Scientist: The starting design is a 66-residue minibinder against a GPI inositol-deacylase winged helix domain-containing protein from leotiomyceta.

Target, possibly a single domain: MMQQISSSDNADLCKHILALVAIVYQPTTLKELTSLIKMLEDMADDLESIQDIISLCGSFLTVREDTVYFVHQSAKDFLITKAFNKVFPSGREDAHRNIFLRSLQVLSRTLRRDIYGLDTVGYPTEQVEQPDPDSDPLAGSRYSCIYWVDHLYDSDPTPLASCTGNLQDRNAVDMFLKKKYLYWLEALSLCESMSKGVVSIAKLEGLMQSKCNYIS

Starting binder: MLEKLKKYLKDGEEFTEEELEELEEFFERYKKKISKSQIETILSNNPSPKTIKKLFLLGIKILKKN

This is the structural model for those sequences.
């Protein structure tokens, strides 16, 4: 089945989708999946085309209520055991790192002051109490909000502040936290994930505690 | 913003004087960058006042190490 995937743009896209679905900690919606794969970024408003592309990934994936699943755990296990090098050509740790970096880009574009417009003078809040799912600014960002630190942690990084650490990843985390920390807390609250947030911040603190970061 | 955080923290979960000074500096830096409703959202649906205190203090600690 993986050997039926050609070297065309569709074959490369299917490999990225399969890798993402295999490595995420919980199923993603179509909007979340498109946010995490750069090649799908321009198609985020065309979810039916994304569903068609997912159907081209062989018999491994299904979509239910806009959420992407493996058809069975055995399909996931098969990809990981028999097609590992095709799905993760640079290893699992690199796949985690790419999701971490992409998640920060997604969050940086999404998280801002007054994202729901509630401090704007005028309209009564009771008439907008139920946000339209299609217009929810966090709809494509929920997974990234909850799990970006776990992906950084599972990228098996040399400690971010250590002598052998990745300074670019350290800088990306520093910039995001400096600009977006309170907005990230807001998003975690909206996702009912504040307890997860505590665990994530403790992981970040552990990763960033070193004074030896000048080794090239 | 600090008064909302203090009101949310009940008996037994108080900031030290040093922690309050750090929080005031932190909130002063962000006062024009975060809306009133966003602070209320951060404080809503939280598992405990201890969790909220920890989130703010750890965030400040991480940001100061840069």

How does it sit?

Colleague: The structures and binding outcomes here are all computed, and none is backed by experiment. The binder's fourth helix lies against a largely hydrophobic helical face of the target, including L177, Y181, V198 and I201. Its second helix reaches target L182. Its third helix and the preceding loop meet target E186, S189 and the loop from R112 to D119. Each round is compared with the reference, the best design so far.

Scientist: What happens with K36E in the binder's third helix and G59V in its fourth?

Colleague: The modelled interaction gets stronger. G59 hardly reaches target Y181, whereas valine packs against L177, Y181 and I201, plausibly filling a hydrophobic gap. E36 loses the backbone hydrogen bond that K36 makes to target D119. The valine looks the likelier contributor, but neither substitution is tested alone. Both enter the reference.

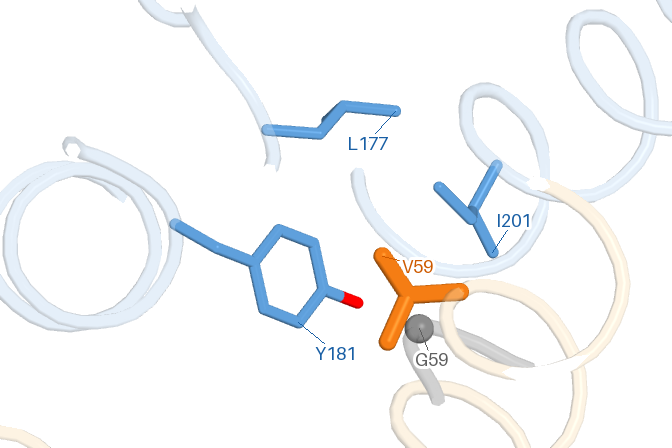
G59V beside target L177, Y181 and I201, with the old side chain gray, the new one orange and target residues blue. These views use one predicted model apiece and draw its polar contacts as dashes; a bond that most other predictions lack is treated as absent in the text.

Scientist: And T41N, in the third helix?

Colleague: This strengthens the modelled interaction. Asparagine keeps threonine's packing on target E186 and L190 and its backbone hydrogen bond to S189, while adding a hydrogen bond to E186. Its amide is a natural donor to that carboxylate. Binder E36 and S37 also gain hydrogen bonds to target D119. N41 is carried forward.

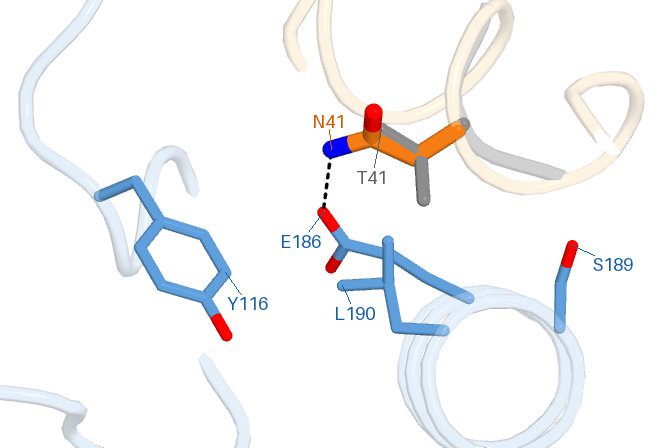
T41N with target Y116, E186, S189 and L190.

Scientist: What does N41L do at that same position?

Colleague: The modelled interaction becomes much weaker. Leucine keeps the packing and also reaches target T125, but cannot donate the hydrogen bond to E186. Binder Y30 also loses its bonds to the target backbone from K180 to L182. A greasy group probably suits this acidic neighbour poorly, so N41 stays.

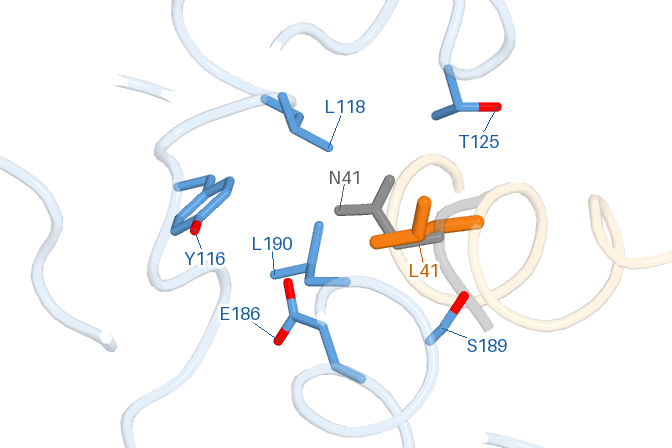
N41L among target T125, E186, S189 and L190.

Scientist: How about N45Q, in the loop after the third helix?

Colleague: The modelled interaction is about the same. N45 hydrogen-bonds to the backbone of target S189, while the longer glutamine only grazes S189 and E192. That bond appears dispensable, but with no gain the reference keeps N45.

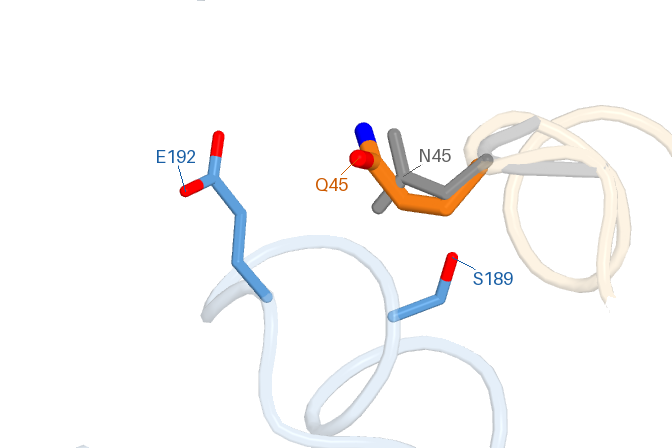
N45Q near target S189 and E192.

Scientist: The next round pairs K33Q, in the loop before the third helix, with Q38L, inside that helix.

Colleague: Together they weaken the modelled interaction. Binder Q38 hydrogen-bonds to target E186 and the backbone of R112 and D114. Leucine gives that up, packing on L182, L185 and E186. Q33 trades a backbone bond to target Y183 for bonds to the K178 and K179 backbone, and Y30 loses backbone partners. I suspect the lost Q38 network, though the pair leaves that open. Neither is kept.

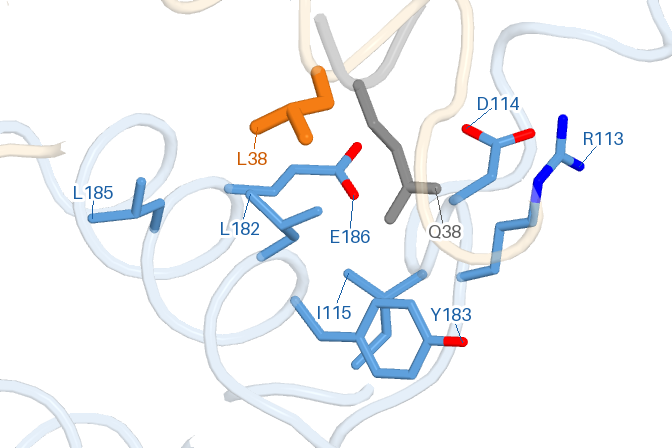
Q38L with target R113, D114, L182, L185 and E186.

Scientist: What about I34V, in that same loop, together with N45Q?

Colleague: They leave the modelled interaction essentially unchanged. Valine packs on target L182 and Y183 as isoleucine does, so a slightly smaller hydrophobic group seems sufficient. Q45 again loses the bond to S189, and binder F26 slips off target L182. The reference stands.

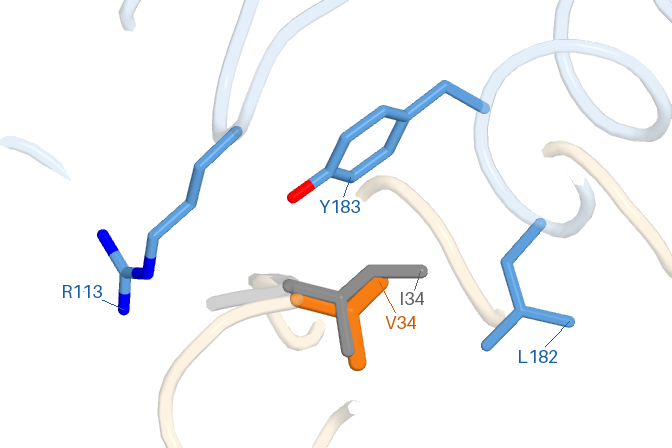
I34V beside target R113, L182 and Y183.

Scientist: And Q38M on its own?

Colleague: That makes the modelled interaction far weaker. Methionine packs on target L182, Y183 and E186, but the hydrogen bonds to R112, D114 and E186 disappear, and binder Y30 shifts toward target K178. Glutamine's amide seems to tie the target's loop to its helix, which a nonpolar chain of similar length cannot do. Q38 stays.

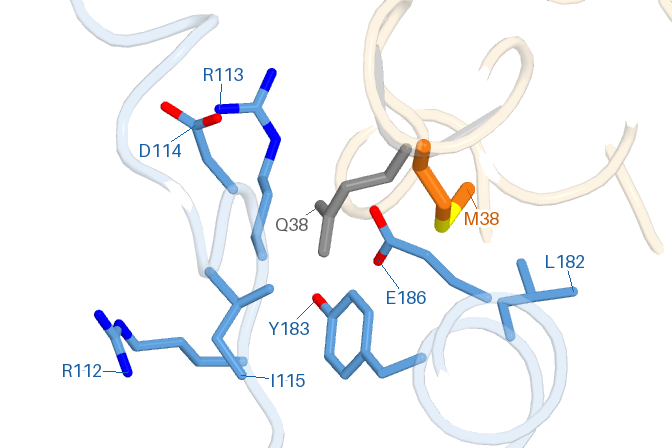
Q38M among target R112, D114, L182, Y183 and E186.

Scientist: What comes of I62R, in the fourth helix?

Colleague: A large weakening of the modelled interaction. Isoleucine packs against target L177, I201, L204, E205 and M208. Arginine keeps L177 and M208 and forms a salt bridge with D174, but abandons the rest, while binder V59 loses L177. The salt bridge apparently cannot repay the lost hydrophobic packing, and I62 remains.

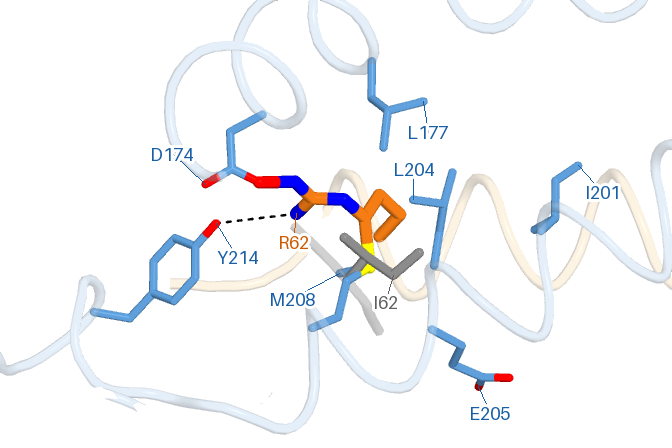
I62R with target D174, L177, I201, L204 and M208.

Scientist: How does F27S, in the second helix, fare?

Colleague: The modelled interaction is much weaker, and the binder no longer has a reliable predicted placement. F27 has no consistent contact with the target, so interface contacts don't explain this. The ring may support the binder's own core, where a small polar serine would leave a hole. It is not adopted.

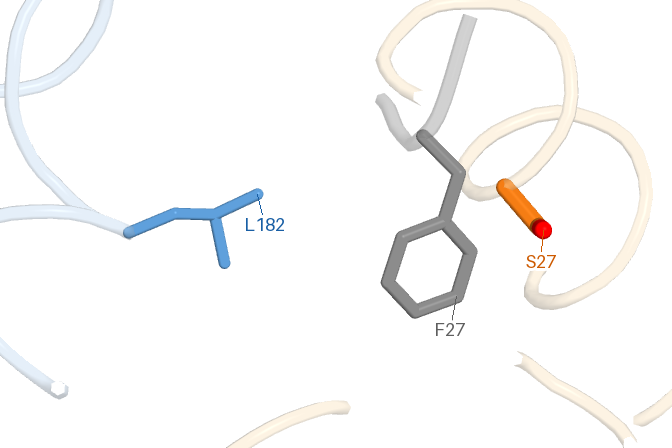
F27S with target L182.

Scientist: Suppose K32E, in the loop before the third helix, is combined with Q38M?

Colleague: The modelled interaction weakens sharply. E32 retains lysine's backbone hydrogen bond to target R113. M38 packs on L182 and E186 without glutamine's hydrogen bonds, and binder Y30 loses backbone partners. Q38M alone is already very costly, so this says little about K32E. Both are dropped.

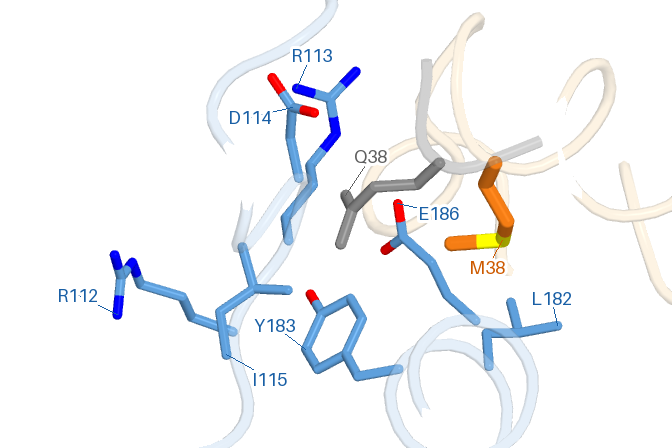
Q38M with target R112, R113, D114, L182 and E186.

Scientist: Next come K33H in the loop and L63I in the fourth helix.

Colleague: Here the modelled interaction gets far weaker. H33 preserves the backbone bond to target Y183. L63 packs on target L177 and K178, but isoleucine only brushes K178. Binder F26 and Y30 lose contacts around target Y181 too. Branching nearer the backbone may spoil the fit at 63, although the two substitutions cannot be separated. Neither is retained.

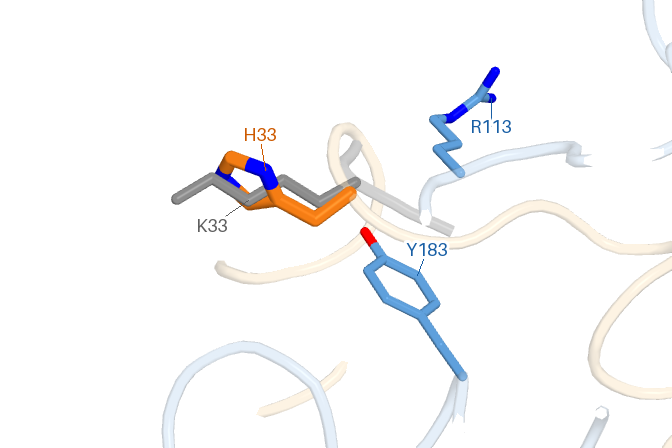
K33H beside target R113 and Y183.

Scientist: What about K54E with L55F, both in the fourth helix?

Colleague: The pair gives a weaker modelled interaction. E54 packs on target V198 as lysine does. Phenylalanine reaches W184, L188 and G197, but loses leucine's packing on M194 and its backbone bond to Y181. Binder I42 leaves target L182, and S44 loses its bond to S189. The ring may nudge the binder out of position, or the charge reversal may hurt. The reference is unchanged.

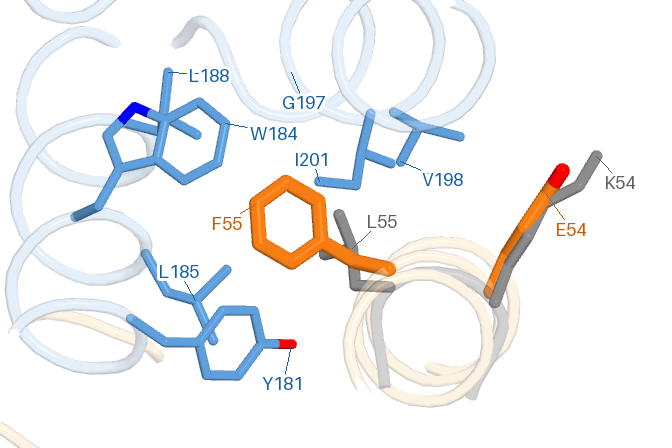
L55F and K54E with target Y181, W184, L185, L188 and V198.

Scientist: And K33W by itself?

Colleague: The modelled interaction holds about level. Tryptophan packs on target K179 in place of the backbone bond to Y183. Binder F26 loses its packing and Y30 its bond to target K180, while Y30, Q38 and P47 gain packing. These changes may offset each other. K33 stays, though the position seems able to accept bulk.

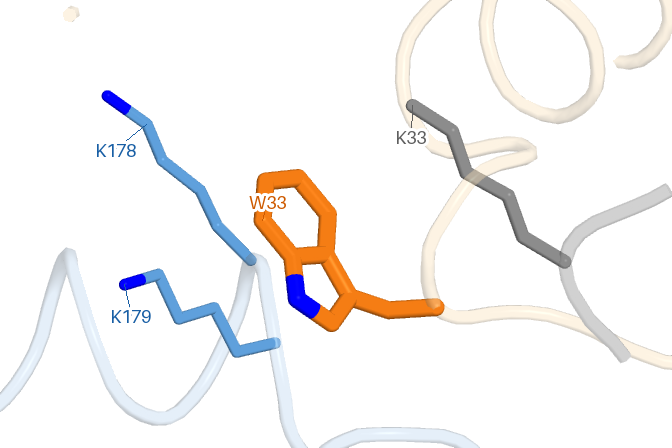
K33W near target K178 and K179, with the old binder laid onto the new pose.

Scientist: What happens when I52S joins I62R in the fourth helix?

Colleague: The modelled interaction is far weaker, with no trustworthy docked arrangement to inspect. In the reference, I52 only skims target M194, while I62 sits in the hydrophobic patch around L204. Serine might loosen the binder's core, but I62R is very damaging alone, so the share of I52S is unknown. Both isoleucines remain.

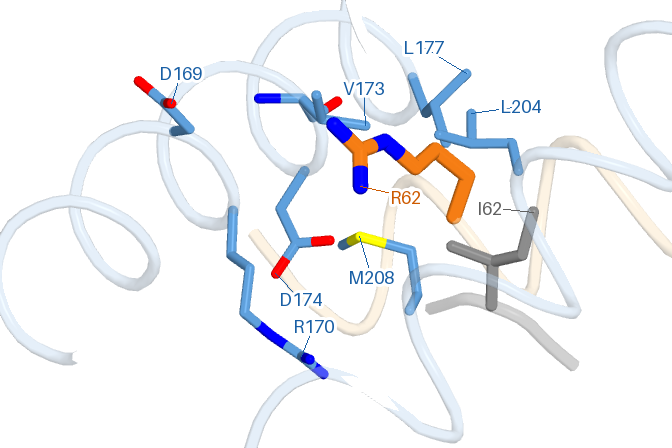
I62R near target D174, L177, L204 and M208, with the variant laid onto the earlier design's pose.

Scientist: How does N41F turn out?

Colleague: It greatly weakens the modelled interaction, and the prediction cannot place the binder with confidence. Phenylalanine cannot supply asparagine's hydrogen bond to target E186, and its ring may crowd the site. Taken with threonine and leucine, this suggests a need for a compact polar group that reaches the carboxylate. N41 is kept.

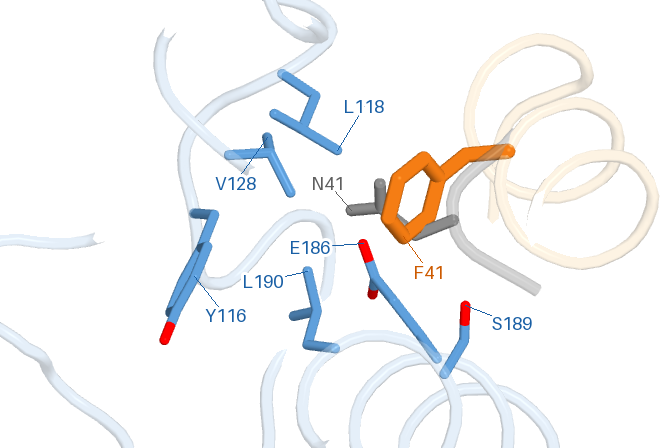
N41F among target Y116, L118, E186, S189 and L190.

Scientist: And F27M?

Colleague: There is little change in the modelled interaction. Methionine just grazes target L182, where F27 has no steady contact, and binder F26 loses its packing there. Tolerating methionine but not serine fits a need for hydrophobic bulk within the binder. The reference keeps F27.

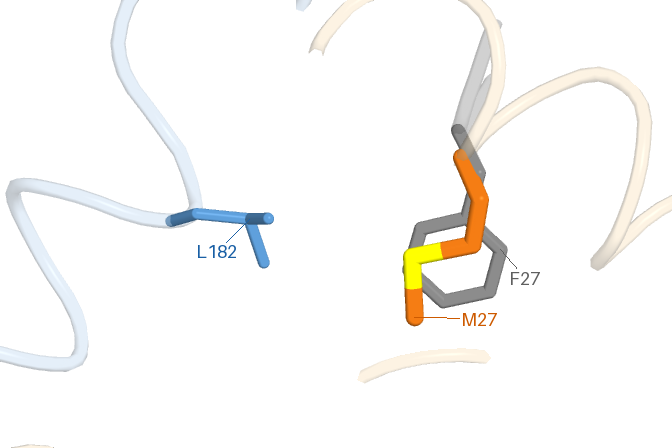
F27M near target L182.

Scientist: Which design is best overall?

Colleague: The one carrying K36E, T41N and G59V. Its modelled interaction is far stronger than the starting design's, and its interface is predicted with confidence.

Final binder: MLEKLKKYLKDGEEFTEEELEELEEFFERYKKKISESQIENILSNNPSPKTIKKLFLLVIKILKKN

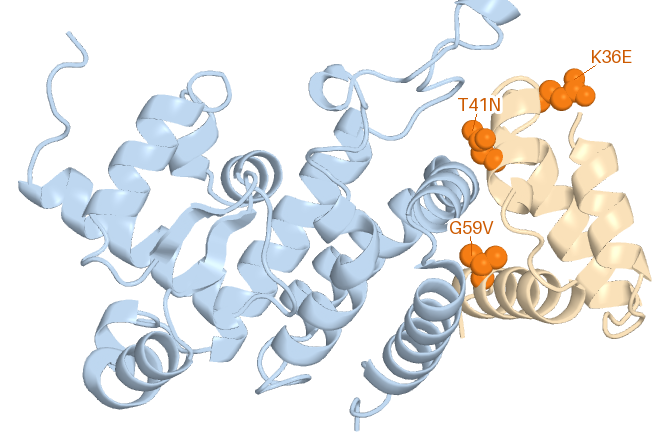
The final complex, with the target pale blue, the binder pale orange and side chains that differ from the start as orange spheres.

Scientist: So what does this target want from a binder?

Colleague: The predictions favor a hydrophobic helix face beside a precise polar network. Binder L55, L58, V59, I62 and L63 cover the target surface around L177, Y181, L185, V198 and I201, and medium-sized aliphatic side chains suit it. The evidence is clearest at 62, since 55, 59 and 63 change only in paired substitutions.

On the polar side, the predictions favor amides: Q38 bridging the target's loop backbone and E186, and N41 also bonding to E186. Binder S35 and S37 engage target D119, while Y30 bonds to the backbone from K179 to L182, though neither set is tested directly. Position 27 seems to need a large hydrophobic residue, probably for the fold. Positions 33, 34 and 45 tolerate some change without predicted gain.

The predictions argue against nonpolar side chains at 38 or 41, arginine at 62 and serine at 27. Here, a new contact is a poor trade when it costs those amide hydrogen bonds or the hydrophobic fit.